A lone tyrosine stands among the isoleucines, lysines and small polar residues of a largely helical site on the target, a response regulator transcription factor from Bacillota. The binder is an 83-residue minibinder. All structures and binding outcomes described here are computational predictions, and none has been measured experimentally.

Target sequence: MKNDESITFTTNERKFVNKLFYIDKIKNNSNKEILSKREKEVLQVLSQGLSNKEIAENLNISLATVKTHIIKIYSKLNVSSRVQAVEKAKKLSLL

Starting design: QEYLNDLDAREIVEIMVKFLQSDDDDDDEDYSPLINIIRQIKYLAKRNPRKAAELISQMLRAAEGYDGGEALRELIRLMAEYL

Co-folded model of the target and the binder:
């Protein structure tokens, strides 16, 4: 017997989440690039061998923000390490 | 494979916070645990988009308890792109 008795979503929660996804999908469809401009800047500096702290200093942003960009880059390139990311980016002509 | 169908939104947010707020400056930091979580949310969104939307909503609520929520919300928004 399938568990179709899904957890009861509140109507307000469902509307809020759906609205966020709708807005994001529209923006993403109109600007279809693999990496954003900021992500490309992070990737460029990362490919030069700088540590995450050095990237943060170079770009004048927090370490947490650098990590967010790195996670976005790795997710979009389907990799999980710096070496993989640099090699994939060269293959895709992003560097 | 099925073990992450019972993902706890609070646990996922705690993992994200540990990565974002770590004083660890090791540039060889292993991102595989978080990348794997993101991939499994992507697969959940394909199989059961309503459960994925519920999980992401719960993560946004759990994230309200942490300082510096802008980076955390951006990461949660990345997961929403899979719906």
């Amino acid at each position: 017997m399938k568990n179709d008795e899904s957890i009861t979503f509140t109507t307000n929660e469902r509307k809020f989440v759906n609205k966020l996804f709708y807005i994001d999908k529209i923006k993403n469809n109109s600007n279809k690039e693999i990496l954003s401009k900021r992500e490309k800047e992070v990737l460029q500096v990362l490919s030069q061998g700088l540590s995450n702290k050095e990237i943060a200093e170079n770009l004048n942003i927090s370490l947490a923000t650098v990590k967010t960009h790195i996670i976005k880059i790795y997710s979009k390139l389907n990799v999980s390490s710096r070496v993989q990311a640099v090699e994939k980016a060269k293959k895709l002509s992003l560097l | 494979q099925e073990y992450l169908n019972d993902l706890d939104a609070r646990e996922i947010v705690e993992i994200m916070v540990k990565f974002l707020q770590s004083d660890d400056d090791d540039d060889d930091e292993d991102y595989s645990p978080l990348i794997n979580i993101i991939r499994q949310i992507k697969y959940l969104a394909k199989r059961n988009p309503r459960k994925a939307a519920e999980l992401i909503s719960q993560m946004l609520r759990a994230a309200e308890g942490y300082d510096g929520g802008e980076a955390l919300r951006e990461l949660i928004r990345l997961m929403a792109e899979y719906l």

Initially, the binder's third helix lies against target Ile71 and Tyr74, its fifth helix meets Thr68, Lys72 and Ser75, and an acidic loop approaches Ser51 and Lys53. Each mutant is compared with the working design, the best so far. Mutations always refer to the binder.

## Mutant 1

Tyr31Met ranks worse than the starting design. In the third helix, the tyrosine rests against target Ile70, Ile71 and Tyr74. Methionine keeps Ile71 and Tyr74 and forms a backbone hydrogen bond with Ser80, but loses Ile70. As the binder shifts, its Phe19 gains contact with target Lys67 and Ile71, while its fourth helix releases Phe9 and Glu13. No single loss clearly explains the result.

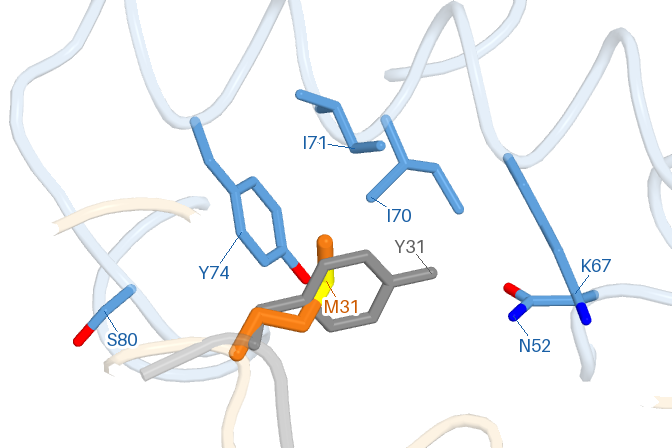
Tyr31Met near target Ile70, Ile71, Tyr74 and Ser80, with the old side chain gray, the new one orange and target residues blue. The close-ups each come from a single predicted structure, whose polar contacts are dashed; only those that persist from model to model count as bonds in the text.

## Mutant 2

Asp23Tyr/Glu29Asp/Ala71Leu/Leu75Met scores far below the working design. The calculation finds no reliable placement for it, so its contacts are unknown. Beforehand, binder Glu29 forms a salt bridge with target Lys67, and Leu75 rests on target Ile71. The shorter aspartate may fall short of the lysine, but the four effects cannot be separated.

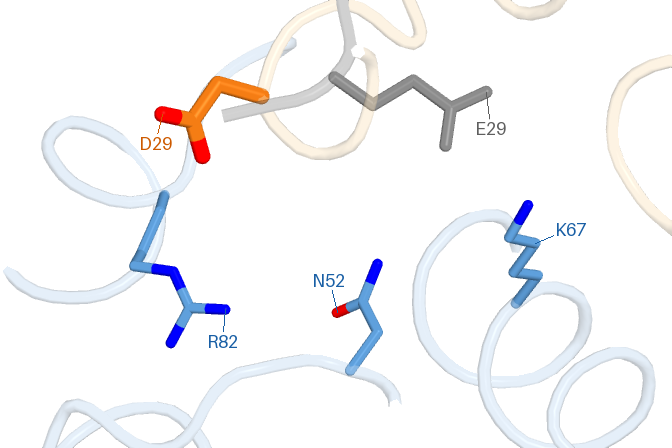
Glu29Asp laid onto the earlier design's pose, near target Asn52, Lys67 and Arg82.

## Mutant 3

Tyr31Ala/Leu34Val/Arg39Asn ranks better and becomes the working design. All three side chains in the third helix shrink. Ala31 retains only target Tyr74, Val34 keeps the leucine's contact with Ile71, and position 39 still just grazes Asn78. The binder moves, again bringing its Phe19 against target Lys67 and Ile71. A slimmer helix may seat more comfortably, but Tyr31Met gains the same Phe19 contacts, so these alone do not explain the improvement.

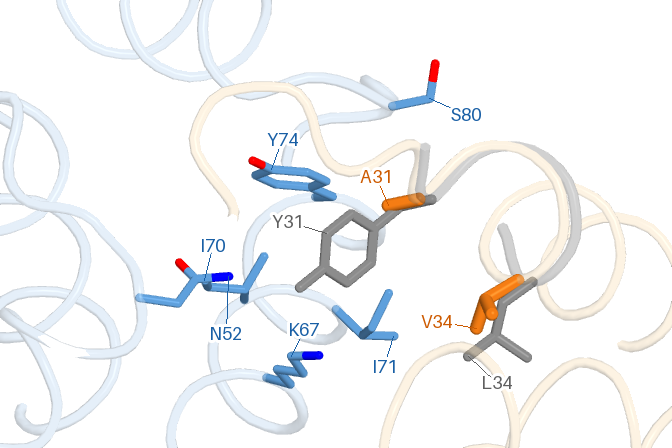
Tyr31Ala and Leu34Val near target Ile70, Ile71 and Tyr74.

## Mutant 4

Ala71His is favored by the calculation and is carried forward. In the fifth helix, alanine touches only target Ala64. Histidine keeps that contact, extends to Thr65, and hydrogen bonds with Thr65 and Thr68, while a shift takes binder Ala31 off target Tyr74. The imidazole ring can both cover small residues and pair with threonines, which probably accounts for the gain.

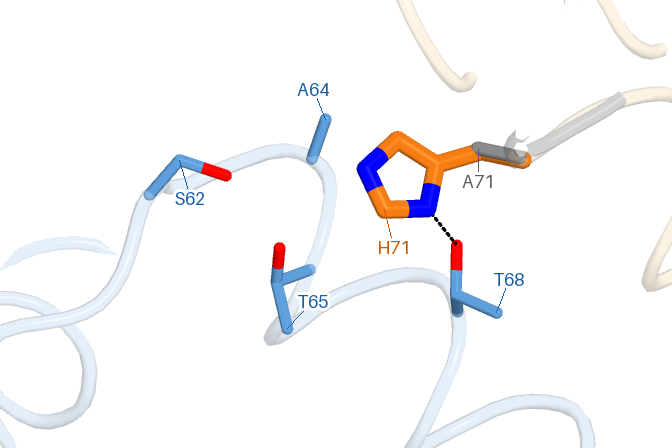
Ala71His near target Ala64, Thr65 and Thr68, with the old binder laid onto the new pose.

## Mutant 5

Asp25His is predicted to be tolerated, with no real change in rank, and is not kept. The loop aspartate hydrogen bonds with target Ser51 and the backbone of Asn52 and Lys53, whereas histidine finds no lasting partner. New hydrogen bonds from binder Ser22 to target Lys67 and binder Asp24 to target Asn52 may compensate.

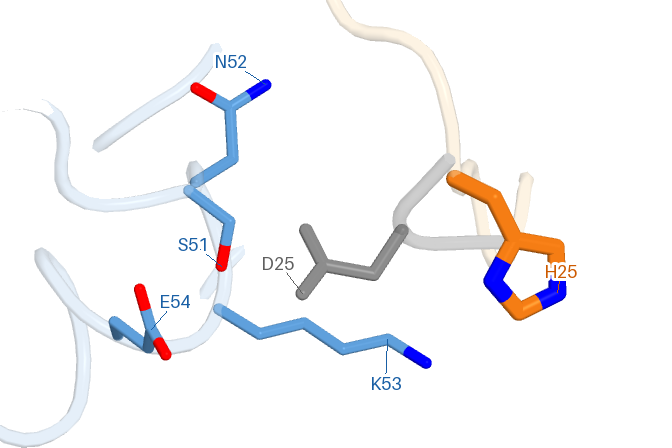
Asp25His near target Ser51, Asn52 and Lys53.

## Mutant 6

Lys42Glu/Glu54Arg/Glu74Lys is far inferior by the score. No dependable complex emerges from these three charge reversals. In the working design, binder Lys42 hydrogen bonds with the backbone of target Ser75, Glu54 touches Ile7, and Glu74 forms a salt bridge with Lys72. A lysine facing Lys72 would exchange attraction for repulsion, a plausible cause that is not tested alone.

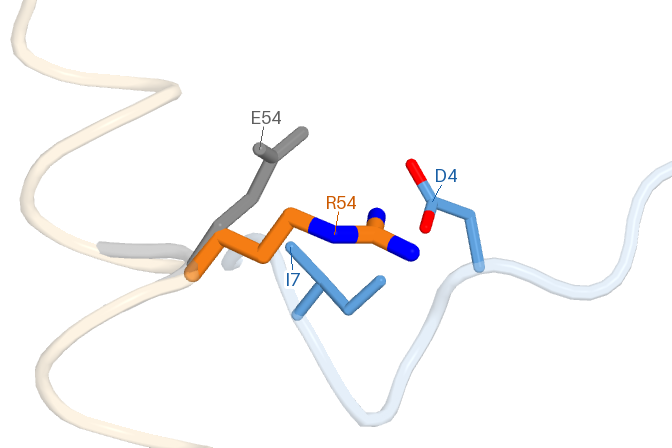
Glu54Arg laid onto the earlier design's pose, near target Asp4 and Ile7.

## Mutant 7

Asp25Glu/Val34Ile/Ser57Phe scores level with the working design, which stays. The longer Glu25 still touches target Lys53 but forfeits the aspartate's hydrogen bonds, and Ile34 meets Ile71 as valine does. In the fourth helix, Phe57 reaches target Phe9, Glu13 and Val17, where serine has no regular partner. Binder Lys42 and His71 lose their bonds to target Ser75 and Thr68, respectively, so gains and losses may cancel.

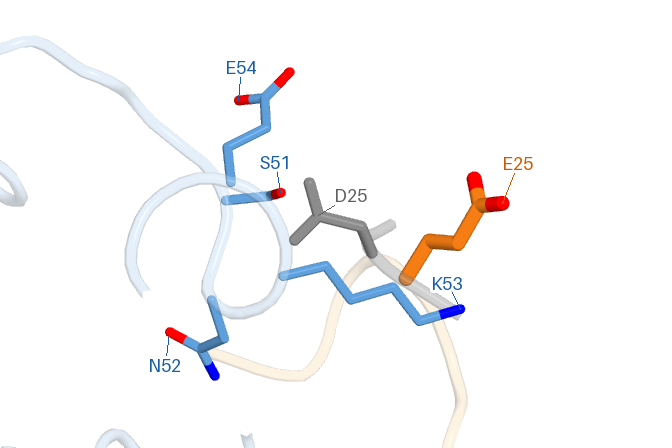
Asp25Glu near target Ser51, Asn52 and Lys53.

## Mutant 8

Asp23Trp/Ile35Phe/Ala53Leu/Leu75Ile ranks far worse. Trp23 trades a salt bridge with target Lys53 for contact with Lys67, Ile70 and Ile71, and binder Phe19 loses its hold on Lys67 and Ile71. Phe35 leaves Ile71 and spreads from Tyr74 toward Asn78 and Val79. Leu53 reaches target Phe9, Val17 and Phe21, while Ile75 keeps Ile71 but loses Thr68. The added bulk appears to push the binder into a poorer fit despite the new hydrophobic contacts.

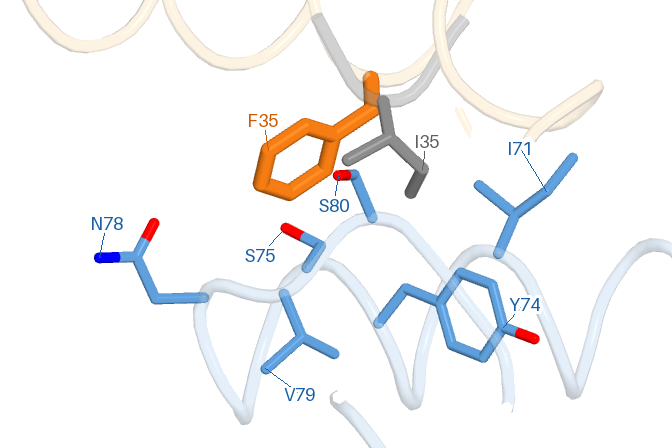
Ile35Phe near target Ile71, Tyr74, Ser75, Asn78, Val79 and Ser80.

## Mutant 9

Val34Ile leaves the rank essentially unchanged and is not adopted. Both branched side chains lie against target Ile71, and the extra carbon finds no new partner. The hydrogen bond from binder Lys42 to the backbone of target Ser75 disappears, suggesting that it matters little.

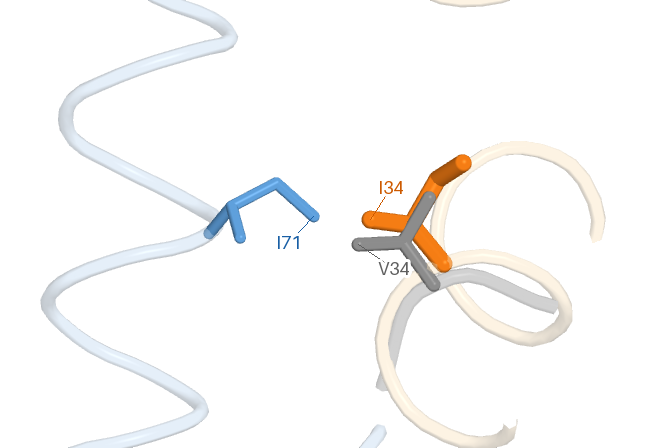
Val34Ile beside target Ile71.

## Mutant 10

Asp25Ser/Asp28His/Glu54Gln/Leu78Gly is disfavored by the calculation. Ser25 retains only a contact with target Lys53. His28 loses the aspartate's hydrogen bonds to Tyr74 and the Arg82 backbone, Gln54 leaves Ile7, and Gly78 has no side chain to lay along Lys72. Because other replacements of Asp25 are tolerated, positions 28 and 78 are likelier causes. Glycine may also weaken the fifth helix.

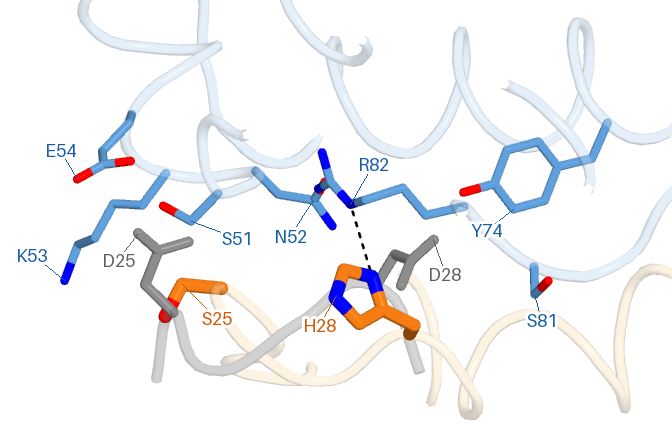
Asp25Ser and Asp28His near target Ser51, Lys53, Tyr74 and Arg82.

## Mutant 11

Lys42Ser/Arg61Asp/Glu81Gln/Tyr82Phe ranks about the same, and the working design stands. The short Ser42 and the hydroxyl-free Phe82 both give up hydrogen bonds to target Ser75, and binder Asp28 loses its bond to Tyr74. Position 61 stays clear of the target, while Gln81 gains a hydrogen bond to target Asp24. The bonds to Ser75 thus seem dispensable, or at least replaceable.

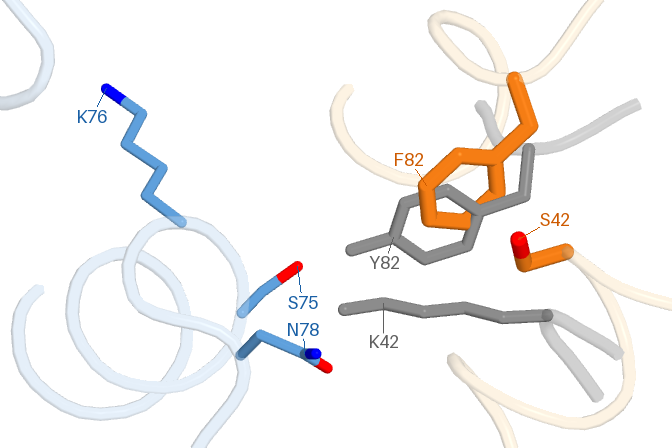
Tyr82Phe and Lys42Ser near target Ser75, Lys76 and Asn78.

## Mutant 12

Leu20Glu is predicted to be severely damaging. This second-helix leucine only brushes target Ala64, Lys67 and Thr68, and glutamate still brushes Ala64 and Lys67. The binder shifts, and its Asp25 loses a hydrogen bond to the backbone of target Asn52. These small changes hardly explain so large a drop. The leucine may support the binder's own fold, or occupy a sheltered spot where a charge is costly.

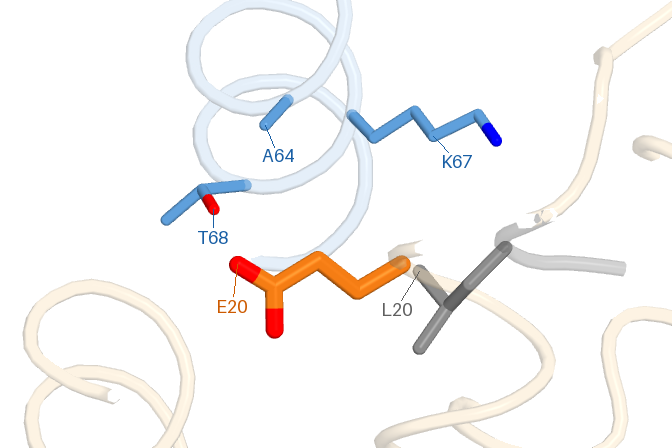
Leu20Glu near target Ala64, Lys67 and Thr68.

## Mutant 13

Gln1Ser/Ala53Arg/Gly68His/Arg77Asn is superior by the score and becomes the working design. None of the old residues holds the target, and of the new ones only the loop residue His68 lightly touches Ala64. A shift settles binder Leu20 against Ala64, while Lys42 and His71 lose their bonds to target Ser75 and Thr68, respectively. The benefit may be indirect, and the contacts do not assign it to any one mutation.

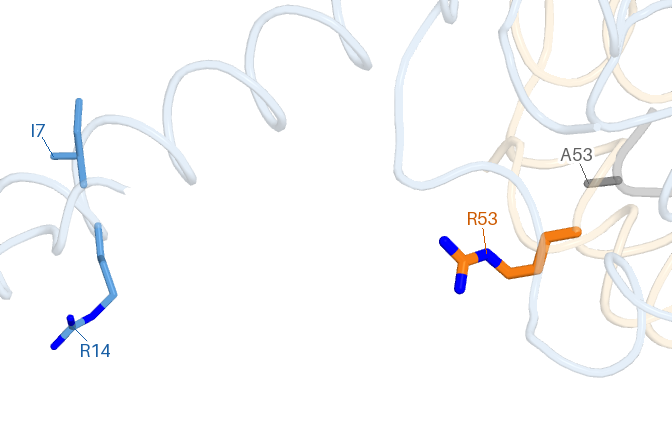
Ala53Arg with target Ile7 and Arg14.

## Mutant 14

Asp24Glu scores on a par with the working design and is not retained. The loop aspartate has no persistent partner, and glutamate only skims target Lys67. Binder Asp23 gains a backbone hydrogen bond with target Lys53. Keeping the same charge at the edge of the interface seems to change little.

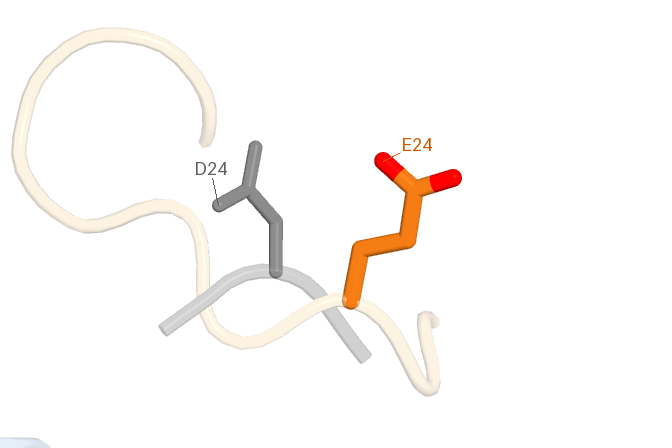
Asp24Glu, with no target residue close enough to be drawn.

## Mutant 15

Asp25Glu/Asp28Glu/Ile35Met/Tyr82Gly is neutral by the score, so the working design remains. Glu25 leaves target Ser51 and Lys53, binder Asp23 loses its salt bridge with Lys53, and Gly82 releases Ser75. In exchange, Glu28 swaps the hydrogen bond with Tyr74 for a salt bridge with Arg82, and flexible Met35 keeps target Ile71 and Tyr74 while adding Ser75. The peripheral polar contacts appear able to rearrange while the hydrophobic center holds.

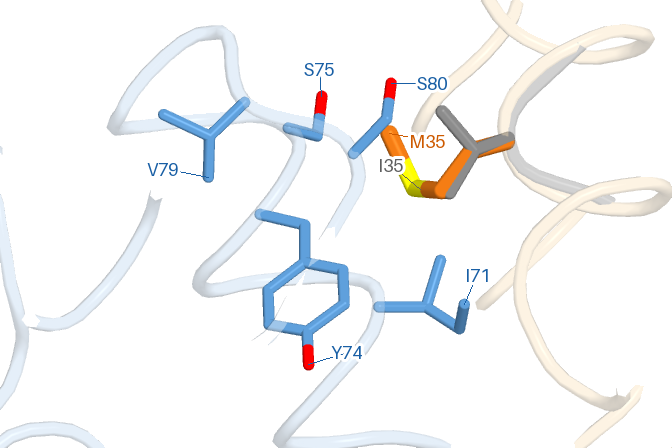
Ile35Met near target Ile71, Tyr74 and Ser75, with the old binder laid onto the new pose.

## Mutant 16

Glu14Asp makes no appreciable difference to the rank and is not kept. Neither acid at this second-helix position engages the target, which probably explains why shortening it has so little effect.

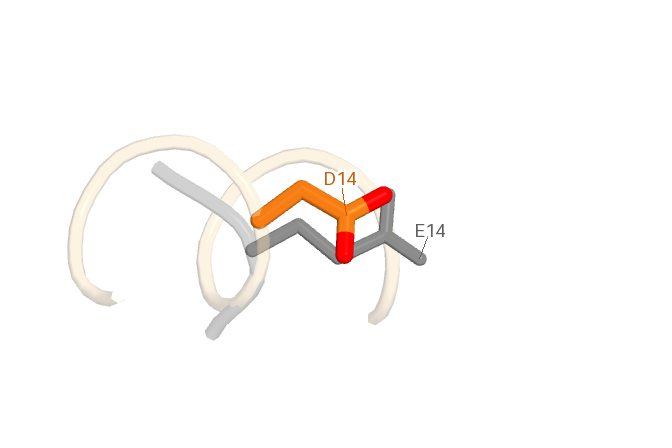
Glu14Asp, with no target residue near enough to be shown.

## The final design

The best design is mutant 13, which combines Tyr31Ala/Leu34Val/Arg39Asn, Ala71His and Gln1Ser/Ala53Arg/Gly68His/Arg77Asn. It ranks far better than the start, and its interface is predicted with confidence.

Final sequence: SEYLNDLDAREIVEIMVKFLQSDDDDDDEDASPVINIINQIKYLAKRNPRKARELISQMLRAAEGYDHGEHLRELINLMAEYL

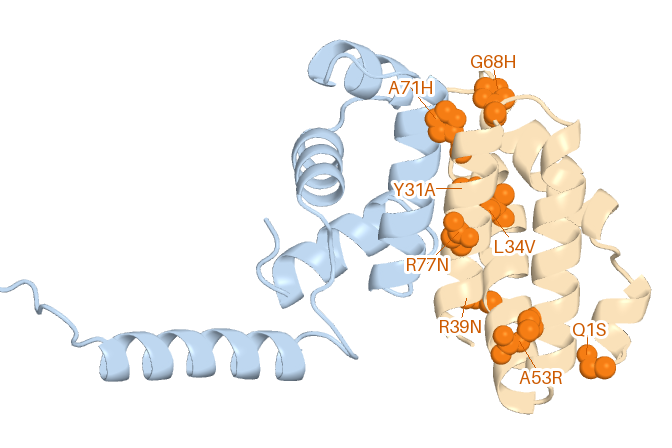
The final complex, with the target pale blue, the binder pale orange and side chains that differ from the start as orange spheres.

The predictions favor a hydrophobic center around target Ile71, formed by binder Phe19, Val34, Ile35 and Leu75, with Ile35 also covering Tyr74. Moderately sized side chains suit it: isoleucine is tolerated at 34, as is methionine at 35 within a combined mutant. Position 31 can be as small as alanine. Beside this center, the clearest single-mutation evidence favors histidine at binder position 71, against target Ala64 and Thr65, and leucine at 20.

The basic rim of the site appears to suit acids, with binder Glu74 facing target Lys72 and Asp or Glu at 28 near Arg82, while Leu78 lies along Lys72. These preferences rest on combined mutants. Binder Asp25 and the hydrogen bonds to target Ser75 are more forgiving, and extra contact with the target's N-terminal region brings no evident gain. The calculations argue against glutamate at 20 and methionine at 31. Less certainly, they also argue against aromatic bulk at 23 and 35, replacing Leu75, glycine at 78, and a positive charge opposite target Lys72.